# A nanobody at the strands and loops of Cren

An arginine on one strand of the Cren protein from Ignisphaera aggregans gave the binding site its most distinctive feature: a long, positively charged side chain, followed directly in the chain by two acidic residues. Nearby lay small nonpolar residues, a tyrosine and a proline-rich loop. A script introduced substitutions into a nanobody directed at this surface, and each trial was built on and compared with the best sequence so far, the working design. Nothing was measured at the bench, so all structures and binding effects here are computational predictions.

Target sequence: MGLKHKKYIYVARADGYYVKIRVLKSRTDEESRYMVIGPKVREPPLNAQVIREDQLPDKIKTELYTV

Starting nanobody: EVQLVESGGGLVQAGGSLRLSCAASGRTDGLDSMGWFRQAPGKERTFVARIYFPDGSTYYADSVKGRFTISRDNAKNTVYLQMNSLKPEDTAIYYCAAAGNGYRLLRFTYWGQGTQVTVSS

A model of the two together, with the target as the first chain:
């Protein structure tokens, strides 16, 4: 799997923390497209792409809160 | 600059209800969400609830789900926290917080001074 098919972004949790995730764009199954990396942080890196959690599958949303 | 003012705190018996209000004033057109946090004596401040303005979606801490409801009055830039079935464990200073839609998207940058809620057994 090439590096161009991997992307790291941050998810803003509703409680004010951010969690790093990996996006595997080559995966067609939505639940396997995302990998929760963590740890949770109060501030993402400068210029990081940040999304709300509501764009993610329910399984992944649940995992965001285990880190 | 945004100013947040909480009201509605007080003393209530366990099992009772209370409604908190948070009025936002100043440059409120850039706000994306508002929420509530609480801090018990000697404890860290913890998340309670959040409402996002664009779609109205709401989020709750597990400890308050089914008992607390956050809502918004769009016309008044006011957010409410309806607290039902109150327990002594809910005793805390409740803080209103707001996040802008700018640079650090969804970060809570504005805070009120807090309102005390005391739940007696």
């Amino acid at each position: 799997m090439g590096l161009k098919h991997k992307k790291y972004i941050y998810v803003a949790r509703a409680d004010g923390y951010y969690v790093k995730i990996r996006v595997l764009k080559s995966r067609t199954d939505e639940e396997s497209r995302y990998m929760v990396i963590g740890p949770k942080v109060r501030e993402p890196p400068l210029n990081a792409q940040v999304i709300r959690e509501d764009q993610l599958p329910d399984k992944i949303k649940t995992e965001l809160y285990t880190v | 600059e945004v100013q947040l003012v909480e009201s509605g705190g007080g003393l209530v018996q366990a099992g009772g209800s209370l409604r908190l209000s948070c009025a936002a004033s100043g440059r409120t057109d850039g706000l994306d969400s508002m929420g509530w946090f609480r801090q018990a004596p000697g404890k860290e401040r913890t998340f309670v609830a959040r409402i996002y303005f664009p779609d109205g979606s709401t989020y709750y801490a597990d400890s308050v789900k089914g008992r607390f409801t956050i809502s918004r009055d769009n016309a008044k830039n006011t957010v409410y926290l309806q607290m039902n079935s109150l327990k002594p464990e809910d005793t805390a200073i409740y803080y209103c917080a707001a996040a802008g839609n700018g640079y650090r998207l969804l970060r809570f940058t504005y805070w009120g001074q807090g309102t005390q809620v005391t739940v007696s057994s």

Numbering runs sequentially along each chain and follows no antibody scheme. In the starting model, binder F47, R50 and Y59 gathered around target A14, while binder Y52, D55 and L106 met the strand arginine, target R52. In CDR3, binder R104 reached the proline-rich loop, L105 made a backbone hydrogen bond to target Y18, and R107 paired with target E43.

## Where CDR2 and CDR3 meet the target

In the first trial, Y52->W + L105->Y was predicted to bind worse. Binder Y52 had packed against target R52, and the L105 backbone had bonded to target Y18, but the variant could not be placed reliably. Both side chains grew, so crowding was a plausible cause, although neither could be singled out.

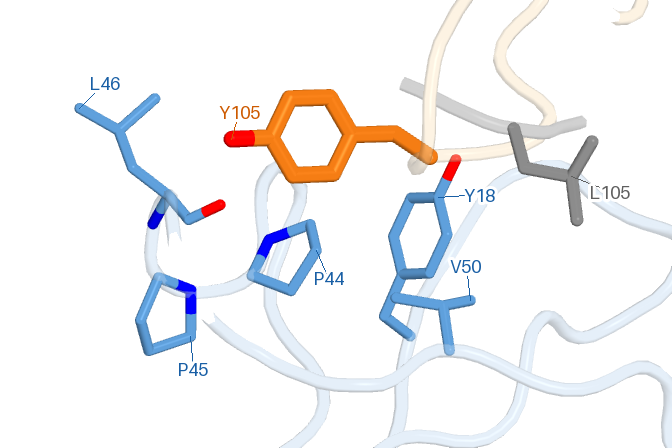
L105->Y beside target Y18, P44, P45, L46 and V50, with the old side chain in gray, the new one in orange and target residues in blue. Each close-up shows one of several predicted models, with close polar atoms joined by dashes; the text follows the consensus of the predictions, so the two can differ.

With P54->D + S57->N, both in CDR2, the modelled interface improved. Binder P54 had made no lasting contact, whereas the aspartate formed a salt bridge with target R52. N57, like the serine before it, only brushed the target. The new charge pair was the likelier explanation, though it was not tested alone. Both substitutions entered the working design.

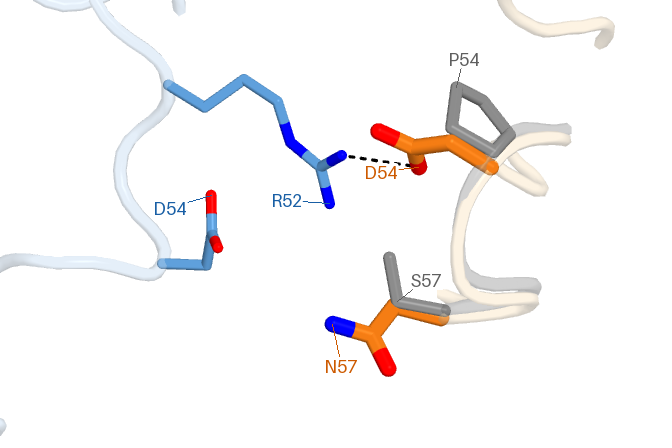
P54->D + S57->N near target R52 and D54.

Y52->G + L105->V underperformed in silico by a wide margin, and no dependable binding arrangement emerged. Glycine removed the ring that had lain against target R52, while binder L105 had by then been only grazing target Y18 and V50. Losing the aromatic support for the arginine seemed the more probable cause.

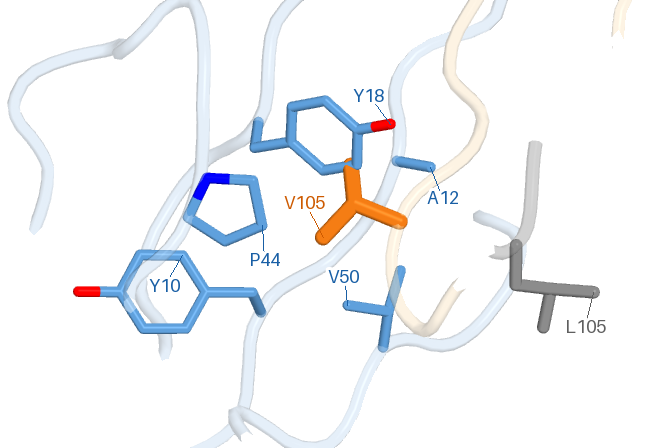
L105->V, with the variant laid onto the earlier pose, near target Y10, A12, Y18, P44 and V50.

The pair Y59->N + R104->M was predicted to destabilize the complex. Binder Y59 had packed on target A14 and E53, and the shorter asparagine kept only A14. Methionine, which lacks arginine's hydrogen-bond donors, skimmed target N47, A48 and Q49 instead of L46 and V50. The nanobody also shifted: binder F47 and R50 left target A14 and engaged G16 and the R13 backbone, respectively. The original seating around A14 was apparently the more favorable one.

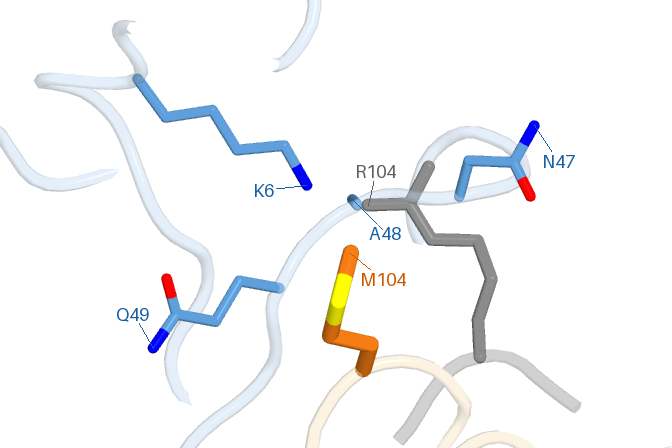
R104->M, with the old binder laid onto the new pose, near target K6, N47, A48 and Q49.

The modelled interface deteriorated sharply with Y59->N + R107->N. Binder R107 had formed a salt bridge with target E43, which a short, neutral asparagine could not reproduce, and the Y59 ring was removed as well. The model settled on no convincing pose, perhaps because both CDR2 and CDR3 had lost support at once.

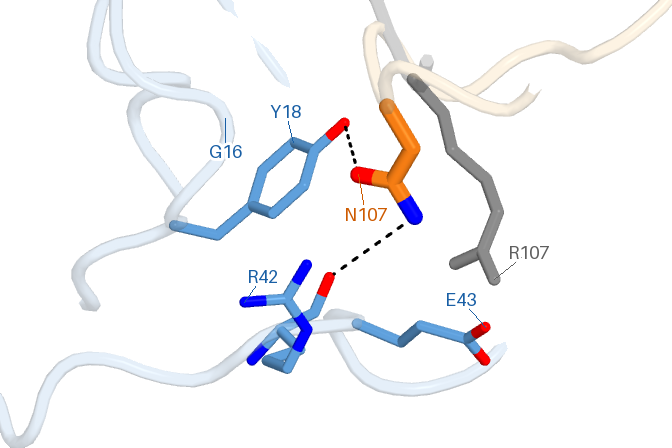
R107->N near target G16, Y18, R42 and E43.

## CDR3 along the target strands

L105->P + L106->G was predicted to bind better. Binder L106 had packed on target A12 and R52, whereas glycine made only glancing contact with A12, G16 and Y18. At binder position 105, the leucine's faint contacts gave way to proline packing on target V50 and a backbone hydrogen bond to Y18. Binder R104 also gained packing on target P44 and hydrogen bonds to the P44 and A48 backbones. Less bulk may have let CDR3 settle closer, and both substitutions were kept.

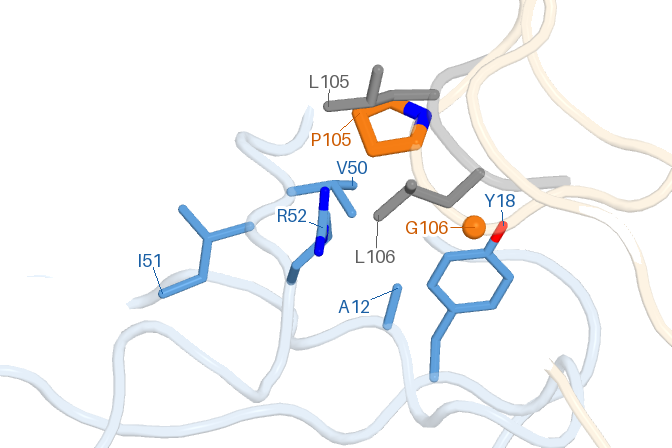
L105->P + L106->G beside target A12, Y18, V50, I51 and R52.

D32->E + P105->V outperformed the working design in silico and replaced it. Valine preserved the proline's backbone bond to target Y18 and its packing on V50. In CDR1, the longer glutamate just reached target R52, where the aspartate had made no steady contact. Binder R104 meanwhile lost its packing on target V50 and its bonds to the P44 and L46 backbones, so the contacts did not readily explain the gain.

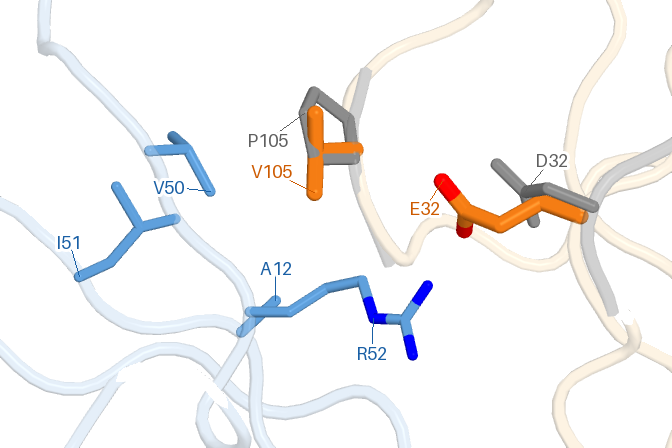
D32->E + P105->V near target A12, V50, I51 and R52.

D55->E + G106->I was predicted to destabilize the complex severely. Binder D55 had bridged to target R52 while sitting near the like-charged target D54, and the glutamate held no lasting contact. Isoleucine packed on target A12, V50 and R52, and binder N57 gained a hydrogen bond to target D54. However, binder V105 lost its backbone bond to target Y18, and R104 its bonds to target P45 and A48. The added side chain may have wedged CDR3 away from these partners.

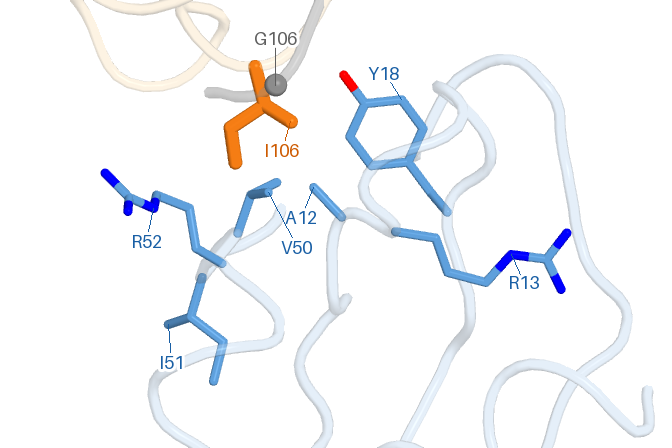
G106->I among target A12, R13, Y18, V50, I51 and R52.

For R50->W + Y52->F, predicted binding was much worse, and the pose became uncertain. Binder R50 had packed on target A14 and hydrogen-bonded to its backbone, a dual role poorly suited to a broad, rigid indole. Phenylalanine retained the ring that had met target R52 and lacked only the hydroxyl. The tryptophan was therefore the stronger suspect, but the two effects were not separated.

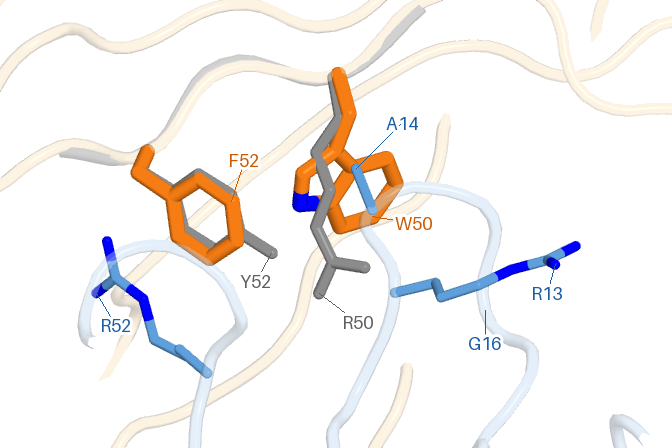
R50->W + Y52->F, with the variant laid onto the earlier pose, near target R13, A14, G16 and R52.

R104->H + G106->R caused the modelled interface to deteriorate greatly. Binder R104 had packed on target P44 and bonded to the P45 and A48 backbones, whereas the shorter histidine found no regular partner. The arginine at binder position 106 packed on target A12 and V50 and made backbone-mediated bonds with Y18 and V50, but binder V105 lost its own packing on V50. These new contacts evidently could not make up for those surrendered.

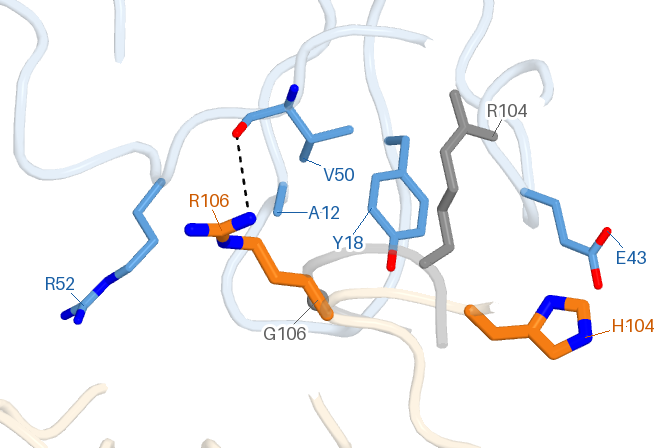
R104->H + G106->R, with the old binder laid onto the new pose, near target A12, Y18, E43, V50 and R52.

## Around target R52 and the adjoining helix

D55->N + A99->S was predicted to stabilize the complex. Binder N55 gave up the aspartate's salt bridge with target R52, but replaced the like-charge encounter with target D54 by a hydrogen bond. An amide can donate to a carboxylate that would repel another acid, and binder D54 still paired with the arginine. Binder V105 also gained packing on target R52. Position 99 in CDR3 had no steady contact before or after, so N55 was the probable contributor. Both substitutions were carried forward.

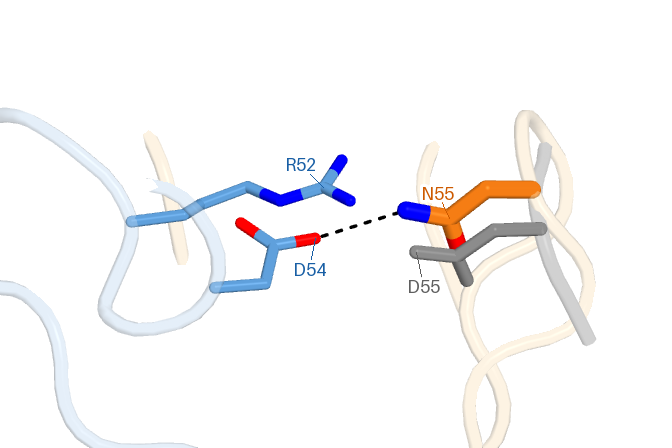
D55->N beside target R52 and D54.

The variant D54->G + G106->Y underperformed heavily in silico. Glycine abolished the salt bridge from binder position 54 to target R52, although binder E32 formed one in its place. Tyrosine packed across target A12, V50, I51 and R52, yet binder V105 lost both its Y18 bond and its V50 packing, and R104 lost its bond to target A48. As with isoleucine, bulk at position 106 seemed to displace its neighbors.

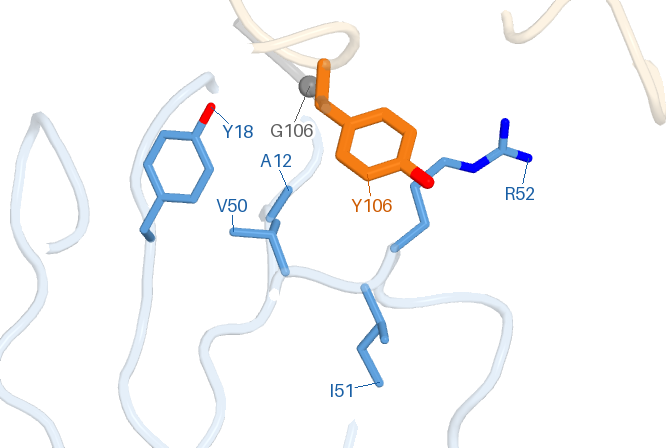
G106->Y against target A12, Y18, V50, I51 and R52.

With D54->W + R104->V, the nanobody was predicted to bind worse. Tryptophan packed on target R52 and D54 in place of the salt bridge. Binder Y52 moved from target R52 to A14, and N55 lost its hydrogen bond to target D54. Valine packed on target Y18 but could not supply the arginine's bonds to the proline-rich loop. At both sites, nonpolar contact appeared a poor exchange for specific polar pairing.

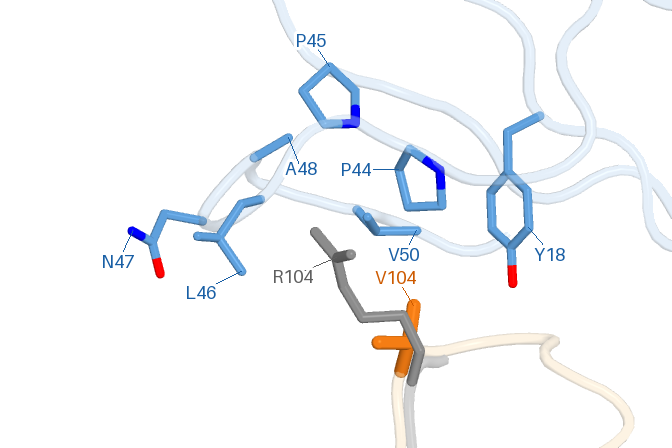
R104->V near target Y18, P44, P45, L46, N47, A48 and V50.

## The flanks at target E43, G16 and D54

R107->Y + F108->L left the modelled interface about as good as before, and was not adopted. Tyrosine kept the arginine's backbone bond to target Y18 and replaced the E43 salt bridge with a hydrogen bond and packing. Leucine only grazed target G16, on which binder F108 had packed, while binder F37 gained contact with target D15 and R104 with L46. A positive charge thus seemed dispensable at position 107 if the side chain still reached E43.

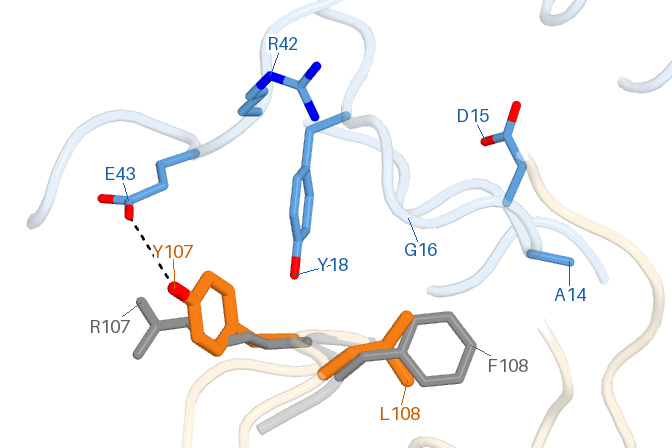
R107->Y + F108->L near target A14, D15, G16, Y18, R42 and E43.

N57->G + F108->L likewise made little difference to predicted binding, and the working design stood. Glycine removed only a marginal contact with target D54. Leucine again loosened the contact with target G16 as binder F37 met target D15, and binder R104 lost its packing on target P44. Neither substituted side chain appeared essential.

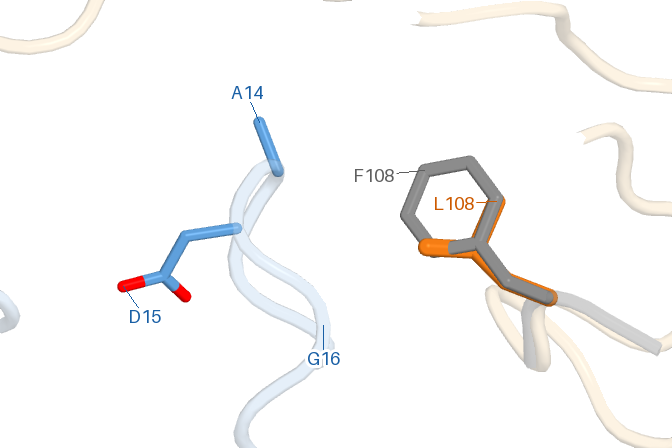
F108->L beside target A14, D15 and G16.

D54->P + N55->G was predicted to destabilize the complex. Restoring the original proline reduced the salt bridge with target R52 to a faint touch, and glycine removed the hydrogen bond to target D54. The result was consistent with these adjacent CDR2 side chains serving the target's opposite charges.

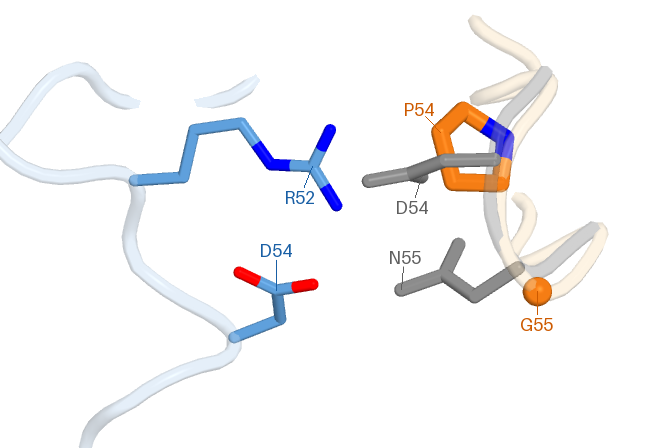
D54->P + N55->G near target R52 and D54.

## What the surface favors

The best design overall carried D32->E + P54->D + D55->N + S57->N + A99->S + L105->V + L106->G. It far outperformed the starting nanobody in silico, and its interface was modelled with confidence.

Final nanobody: EVQLVESGGGLVQAGGSLRLSCAASGRTDGLESMGWFRQAPGKERTFVARIYFDNGNTYYADSVKGRFTISRDNAKNTVYLQMNSLKPEDTAIYYCAASGNGYRVGRFTYWGQGTQVTVSS

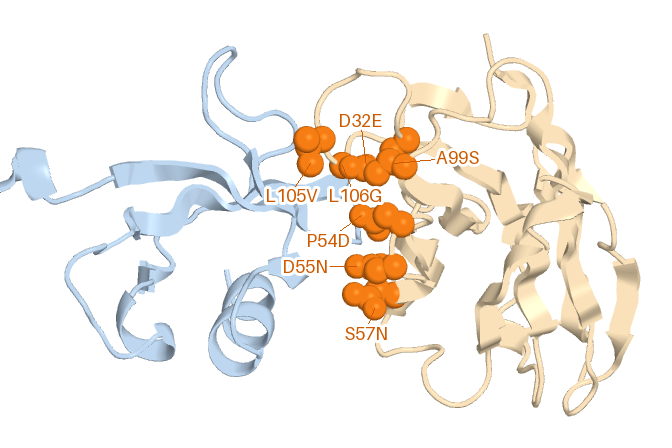
The whole final complex, with the target in pale blue, the binder in pale orange and side chains that differ from the start as orange spheres.

Because substitutions came in pairs, preferences at single positions remained inferences. In CDR2, the predictions favored tyrosine at binder position 52 and an acid at 54 for target R52, with a neutral hydrogen-bond donor at 55 for target D54. Around target A14, they favored retaining binder R50 and Y59, alongside the untested framework residue F47.

In CDR3, they favored arginine at 104 to reach the backbone of the proline-rich loop, a compact nonpolar residue at 105 to pack on target V50 while its backbone bonded to Y18, and glycine at 106. Position 107 accepted arginine or tyrosine, both long enough to engage target E43, and positions 57 and 108 tolerated smaller residues. The predictions argued against an acid facing target D54, tryptophan at binder positions 50, 52 or 54, the loss of R104, and bulk at 106, where added packing repeatedly came at the expense of neighboring contacts.